User: The target is an RNA polymerase sigma-70 region 4 domain-containing protein from Bacillota.

Target sequence: MKTFSMIREDLKNIRYYYSRQKEMTNSARIVGESTILKTIEAYNAAICQASPKLYELYVCMYVENKTQEAAAEEFGYAREHITRLNKQLLRFLQNHLTA

Starting minibinder: MSIAEYFAELARRLAELLRRDRSREAREAERGVRRIAEILRAGREPSREELERTARLARRKKRDFDIDNPAFDVLFFLTESIYALLERQAARQ

The predicted pose of the binder on its target:
Amino acid sequence: MKTFSMIREDLKNIRYYYSRQKEMTNSARIVGESTILKTIEAYNAAICQASPKLYELYVCMYVENKTQEAAAEEFGYAREHITRLNKQLLRFLQNHLTA
Amino acid sequence: MSIAEYFAELARRLAELLRRDRSREAREAERGVRRIAEILRAGREPSREELERTARLARRKKRDFDIDNPAFDVLFFLTESIYALLERQAARQ
């Protein structure tokens, strides 16, 4: 079972992937496919089982690469509520990731 | 670009971007990637242990940077490129 620290690291790498997809393709041509794609598949599979609010938070912060401040504005929540919701997301992922 | 040339470029960029970083992780990661590039240029295959050690050091150092920092770029691709080499080695079993 992954710790919160490991999940935060995975999520940071996922954010990076979506922000740098052209460079990812170029690297794959030279050295081969990155293992991050398997991680993304596992996280997407888990997120498909999540509540709509956690799903939308994941997309907002880790696919669209928005800050917690921007997510708070988008959802109409206080910043502290986004922090709590993100912790719920981490707990959900911890409980639903198989590897 | 060959795999050896790719690792050599990663080594050069890492040395430049981390030249003022005095941490043991940065110095050892830089030495590790340079060694990997030298082995590949010689037409040899780096050991699994050397690849794994260098990847751990680079991954650990990557935690110090945000995704918009150029050092994160180099450390991310270094780590992923080493994992790709490890997968190729495992597939030969």

All structures and binding effects here are computed predictions, untested by experiment.

What does R59N do to the binder?

Expert: It is expected to leave affinity about the same. Arg59, in binder helix 3, forms a salt bridge with target Glu9, which the shorter, neutral asparagine hardly reaches. That bridge seems dispensable. The starting sequence remains the working design.

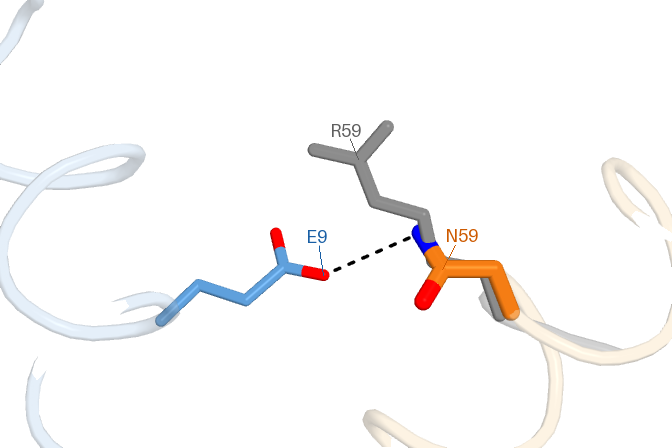
R59N beside target Glu9, with the old side chain gray, the new one orange and target residues blue. In every panel, a dashed line is a polar contact in that particular model; the text goes by what most predictions agree on, which may be fewer bonds.

User: What about R88K, in helix 4?

Expert: Predicted affinity holds steady, and the edit is not kept. Lysine preserves both the positive charge and arginine's hydrogen bond to the backbone of target Val31.

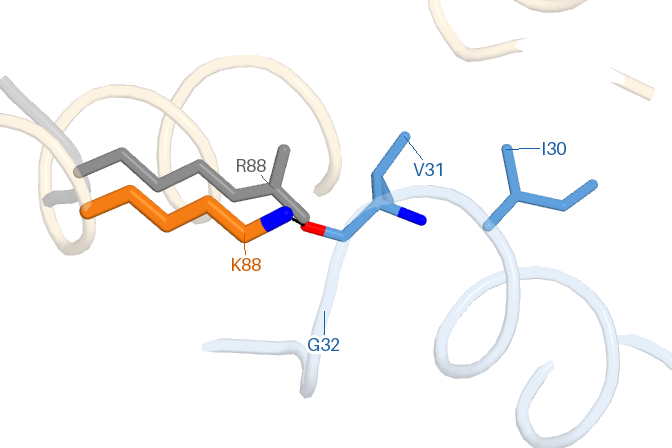
R88K near target Ile30, Val31 and Gly32.

User: And F7W with F72M?

Expert: This mutant is expected to reduce affinity. Binder Phe7, in helix 1, only grazes target Val31, while Phe72, in helix 4, rests against target Lys12 and Tyr16. Losing that ring may matter, but the mutant cannot be placed reliably, and neither edit is isolated.

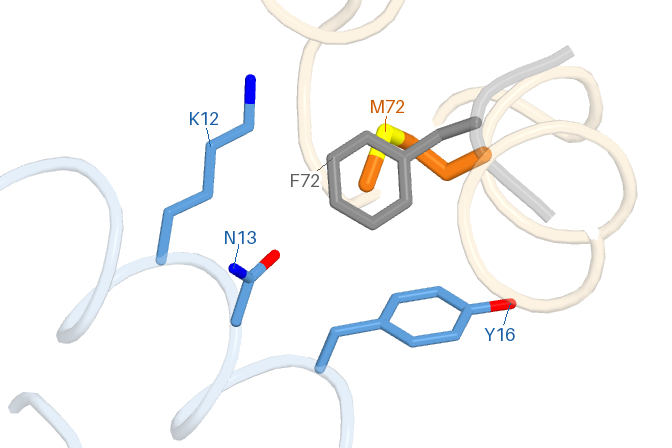
F72M near target Lys12, Asn13 and Tyr16.

User: How do D73P and R88P fare together?

Expert: Reduced affinity is expected. Binder Asp73 packs against and hydrogen-bonds to target Tyr16 and pairs with Arg20, while binder Arg88 bonds to the target backbone. The new contacts are uncertain, though two prolines could well distort helix 4.

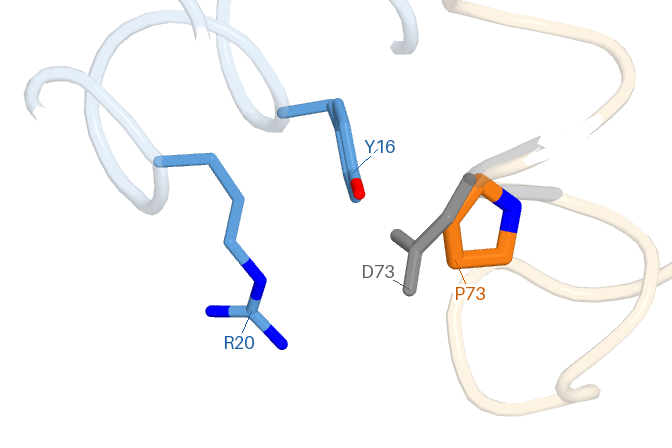
D73P near target Tyr16 and Arg20.

User: What happens with I67W?

Expert: It is expected to reduce affinity. Ile67, in the binder loop before helix 4, lies against target Lys12, Arg15 and Tyr16. Tryptophan keeps only Arg15, suggesting that its bulk fits poorly. A new hydrogen bond from binder Ser81 to target Ser27 apparently fails to compensate.

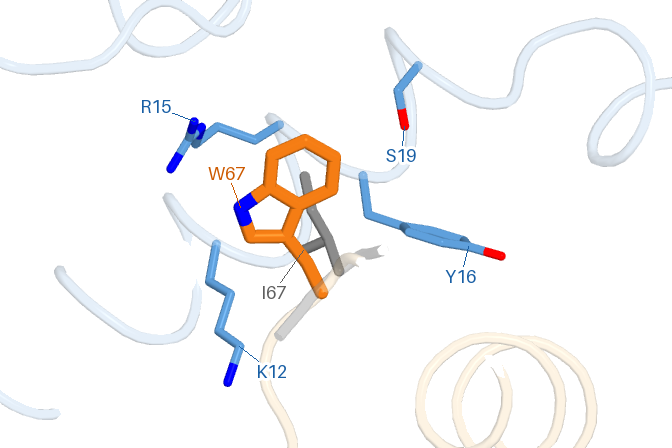
I67W near target Lys12, Arg15, Tyr16 and Ser19.

User: And D73L alone?

Expert: The prediction is reduced affinity, with no dependable binding arrangement. Leucine cannot reproduce aspartate's polar bonds to target Tyr16 and Arg20, and a bulky hydrophobic group may be unwelcome there.

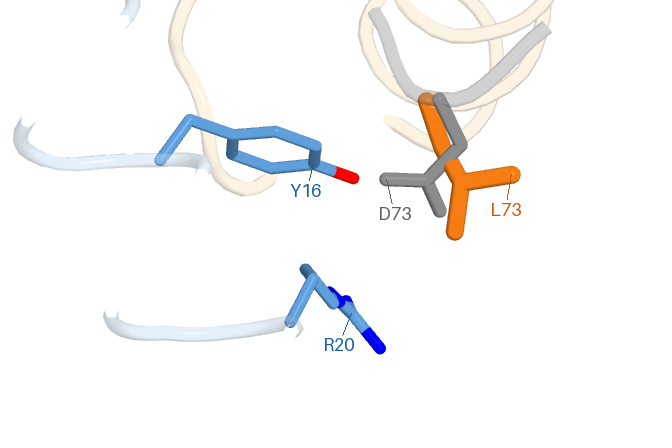
D73L near target Tyr16 and Arg20.

User: What about Y6M with K62S?

Expert: The pair is expected to reduce affinity sharply. Tyr6, in binder helix 1, hydrogen-bonds to target Ser27 and covers Ile30 and Val31. Lys62, in binder helix 3, hydrogen-bonds to target Asn13. Both sites may suffer, but the mutant's placement is too uncertain to tell.

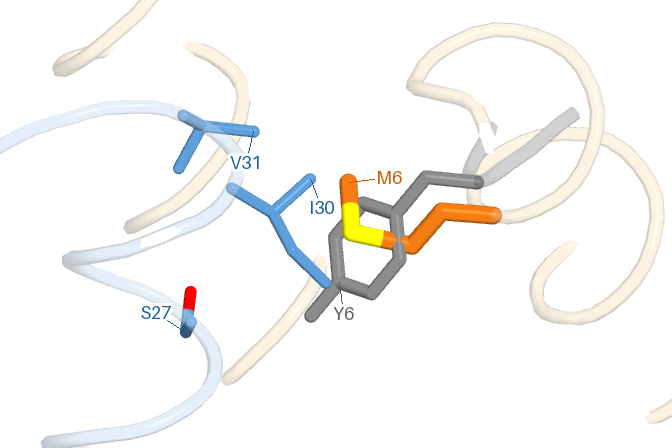
Y6M near target Ser27, Ile30 and Val31.

User: What does I67Q do?

Expert: It is expected to enhance affinity, and this mutant becomes the working design. Glutamine keeps the packing against target Lys12 and Tyr16, gives up Arg15, and bonds through its backbone to Arg20.

Elsewhere, binder Met1 and Arg88 gain contacts with target Ile30, and binder Tyr6 packs against target Ser27. Binder Arg59, Lys62 and Phe65 lose their polar links to target Glu9, Asn13 and Lys12, respectively. This mixed exchange offers no single explanation.

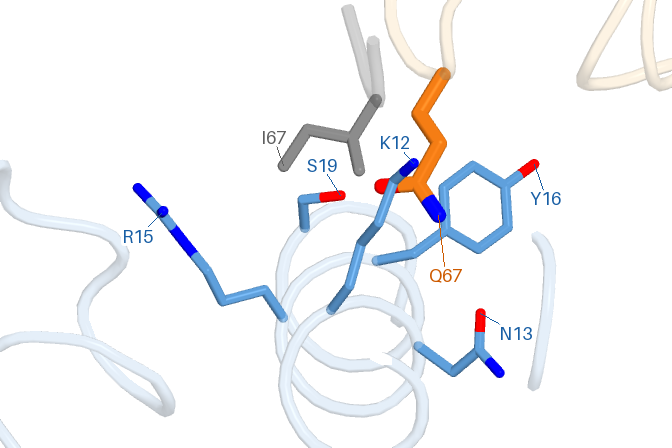
I67Q near target Lys12, Asn13, Arg15 and Tyr16.

User: How about Y6T with S81F?

Expert: A large reduction in affinity is expected. Binder Tyr6 covers target Ser27, Ile30 and Val31, and binder Ser81, in helix 4, also meets Val31. Threonine may cover too little while phenylalanine crowds the patch, though there is no trustworthy model of the complex to confirm either idea.

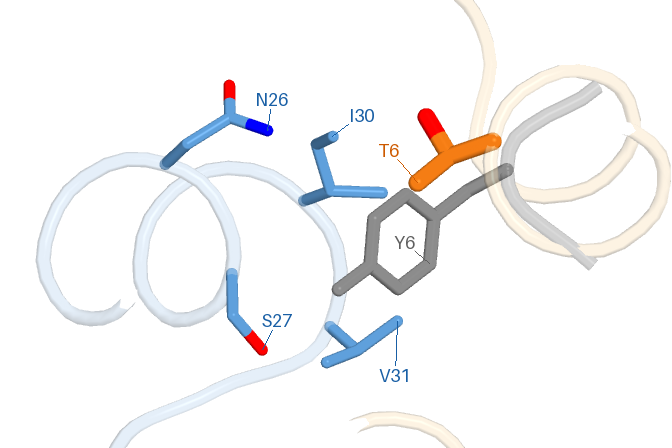
Y6T, laid onto the earlier design's pose, near target Asn26, Ser27, Ile30 and Val31.

User: And F72Y?

Expert: This edit is expected to enhance affinity and joins the working design. Either ring packs against target Tyr16, so the benefit may be indirect. Binder Phe76 now reaches target Ile36 and binder Glu80 settles against target Thr35, although binder Arg88 loses its bond to the backbone of target Ile30.

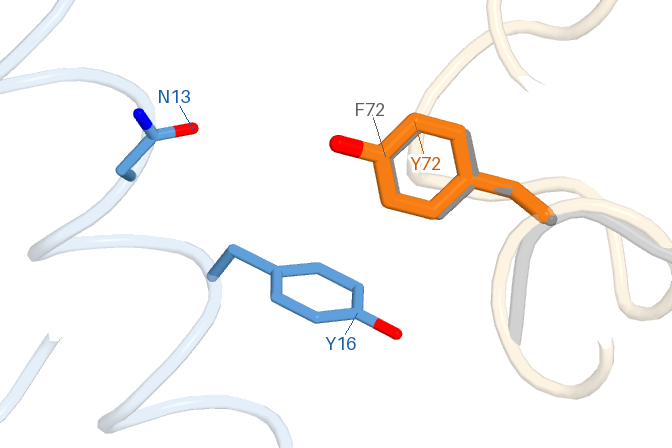
F72Y near target Asn13 and Tyr16.

User: What does E80Y do?

Expert: It is expected to reduce affinity greatly. Glu80, in binder helix 4, hydrogen-bonds to target Ser34 and Thr35. Tyrosine trades those bonds for packing against target Met24, Ser27, Val31, Ser34 and Ile36. Among other shifts, binder Phe76 loses target Ile36 and binder Gln67 loses target Asn13. In this setting, the ring seems to disturb more than it adds.

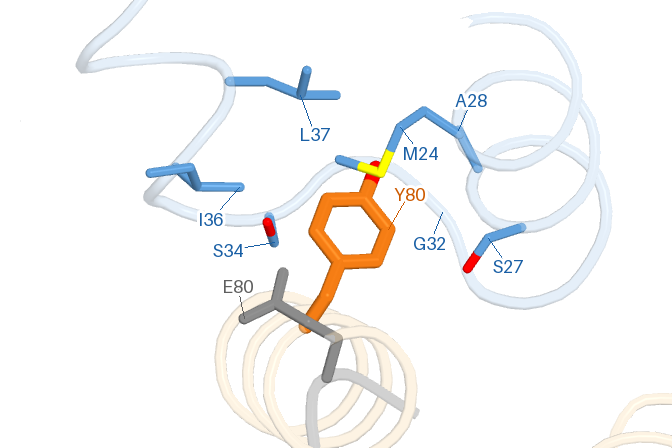
E80Y near target Met24, Ser27, Ser34 and Ile36.

User: What about Q67I with F77H?

Expert: Enhanced affinity is expected, and both edits enter the working design. The restored Ile67 regains target Arg15 and keeps the backbone bond to Arg20. In helix 4, His77 retains phenylalanine's packing against target Glu23 and Met24, loses Ser27, and adds packing and a hydrogen bond with Tyr16. Binder Arg59, Lys62 and Phe65 also recover their polar links. Histidine plausibly suits this partly polar site, but the credit belongs to the pair.

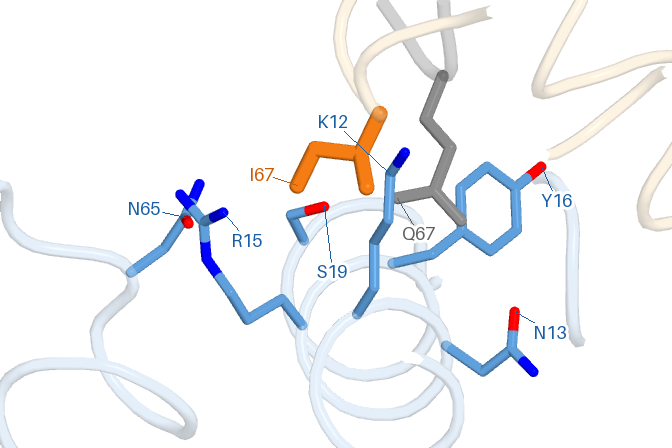
Q67I near target Lys12, Asn13, Arg15 and Tyr16.

User: And R88Y?

Expert: Little change in affinity is expected, so Arg88 stays. Tyrosine loses the bond to the backbone of target Val31 and finds no lasting partner, which suggests that this position contributes little.

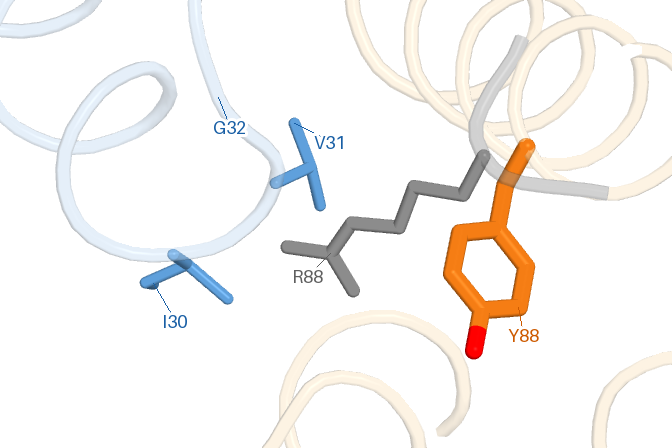
R88Y near target Ile30, Val31 and Gly32.

User: How does I3V with H77F fare?

Expert: It is expected to reduce affinity substantially. Val3, in binder helix 1, still touches target Ile30 and Val31. Phe77 packs broadly but cannot hydrogen-bond to target Tyr16. Binder Ile67 also loses target Arg15, and binder Glu80 its bond to the backbone of target Thr35. This fits a role for histidine's hydrogen bond, though the smaller valine may contribute too.

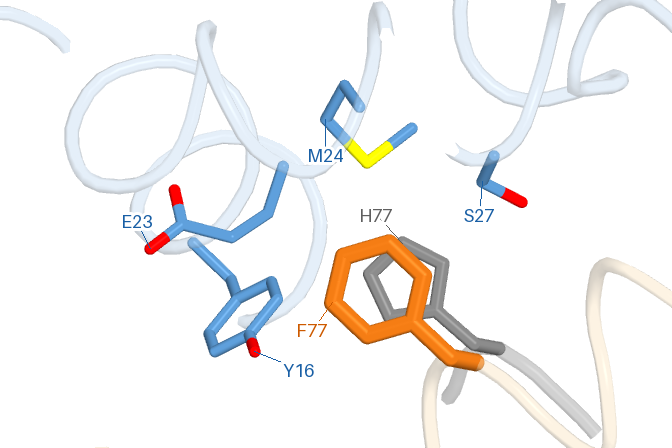
H77F near target Tyr16, Glu23, Met24 and Ser27.

User: What about I3Q with D66P?

Expert: Predicted affinity falls steeply. Binder Gln3 still touches target Ile30 and bonds to its backbone, but loses isoleucine's contact with Val31. Binder position 66 only brushes target Lys12 before and after. Poorer hydrophobic cover or a loop constrained by proline could be responsible.

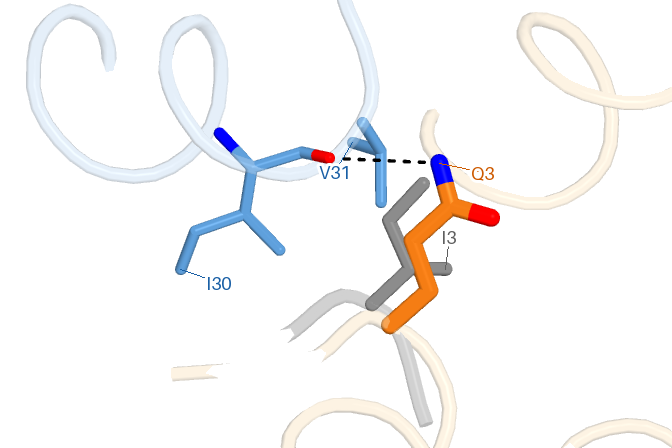
I3Q near target Ile30 and Val31.

User: And K62T with F76I?

Expert: This mutant is expected to reduce affinity markedly. Binder Thr62 replaces lysine's hydrogen bond to target Asn13 with one from its own backbone to Lys12. Binder Phe76 spans target Asn13, Tyr16 and Met24, whereas isoleucine reaches only Tyr16, and binder His77 stops packing against that tyrosine. The broad ring probably fills this site better, but the edits are not separated.

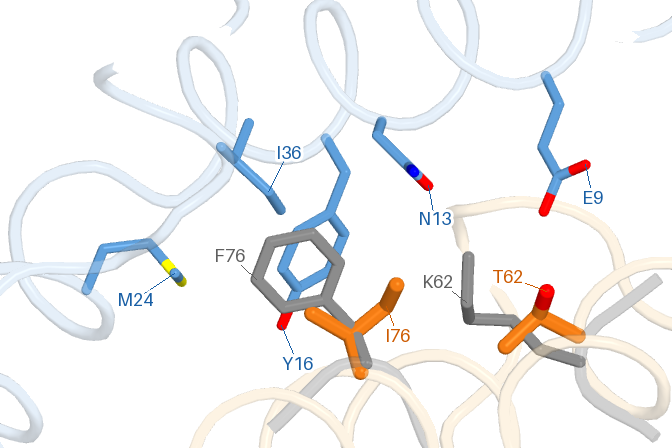
F76I and K62T near target Glu9, Asn13, Tyr16, Met24 and Ile36.

User: What happens with D73G and E80Y?

Expert: Together they are expected to enhance affinity, and both are carried forward. Binder Gly73 gives up aspartate's hydrogen bond and packing with target Tyr16, but removes a negative charge near target Glu23. Binder Tyr80 exchanges glutamate's bonds to target Ser34 and Thr35 for a hydrogen bond to Asn13 and packing against Thr35 and Ile36. Binder Tyr72 gains a bond to the backbone of target Asn13, and binder Glu87 meets target Thr35.

E80Y alone is strongly disfavored in the earlier working design, where its ring sits differently. Glycine may permit the new fit, but binder positions 67 and 77 also differ, so the cause is unresolved.

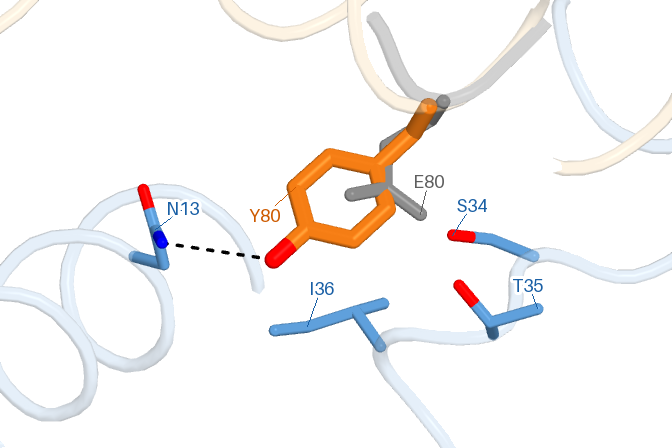
E80Y near target Asn13, Ser34, Thr35 and Ile36.

User: Which design is best overall?

Expert: This working design, carrying F72Y, D73G, F77H and E80Y. Its expected affinity is far above that of the starting binder, and its interface is modeled with confidence.

Final sequence: MSIAEYFAELARRLAELLRRDRSREAREAERGVRRIAEILRAGREPSREELERTARLARRKKRDFDIDNPAYGVLFHLTYSIYALLERQAARQ

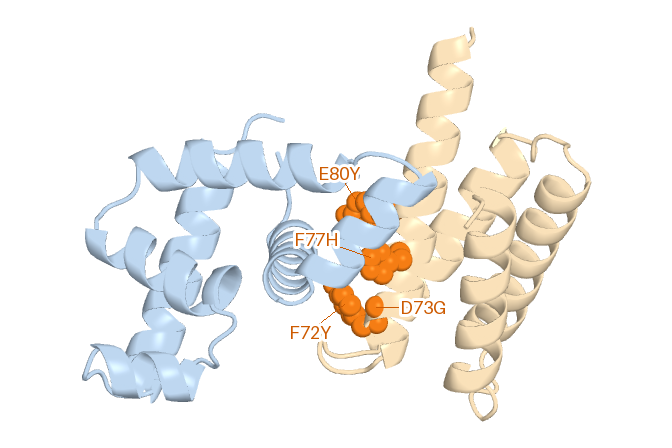
The final complex, with the target pale blue, the binder pale orange and side chains that differ from the start as orange spheres.

User: What does this target want from a binder?

Expert: The predictions favor aromatic rings along binder helix 4, several able to hydrogen-bond. Tyr72 and Tyr80 bond to target Asn13, His77 bonds to target Tyr16, and Phe76 spans target Asn13, Tyr16, Met24 and Ile36.

They also favor hydrophobic cover of target Ile30 and Val31 by binder Ile3 and Tyr6, with small residues at 81 and 84. Binder position 67 accepts isoleucine or glutamine, depending on context. Around this core, binder Arg59 and Arg63 pair with target Glu9, binder Asp68 with target Arg20, and binder Glu87 with target Lys38, although position 59, like 88, tolerates some change.

The predictions argue against tryptophan at 67 and leucine at 73. Less directly, paired edits warn against prolines in helix 4 and against shrinking positions 3, 6 or 76. Tyrosine at 80 is favored only alongside Ile67, Gly73 and His77 among these mutants, so it is best judged together with its neighbors.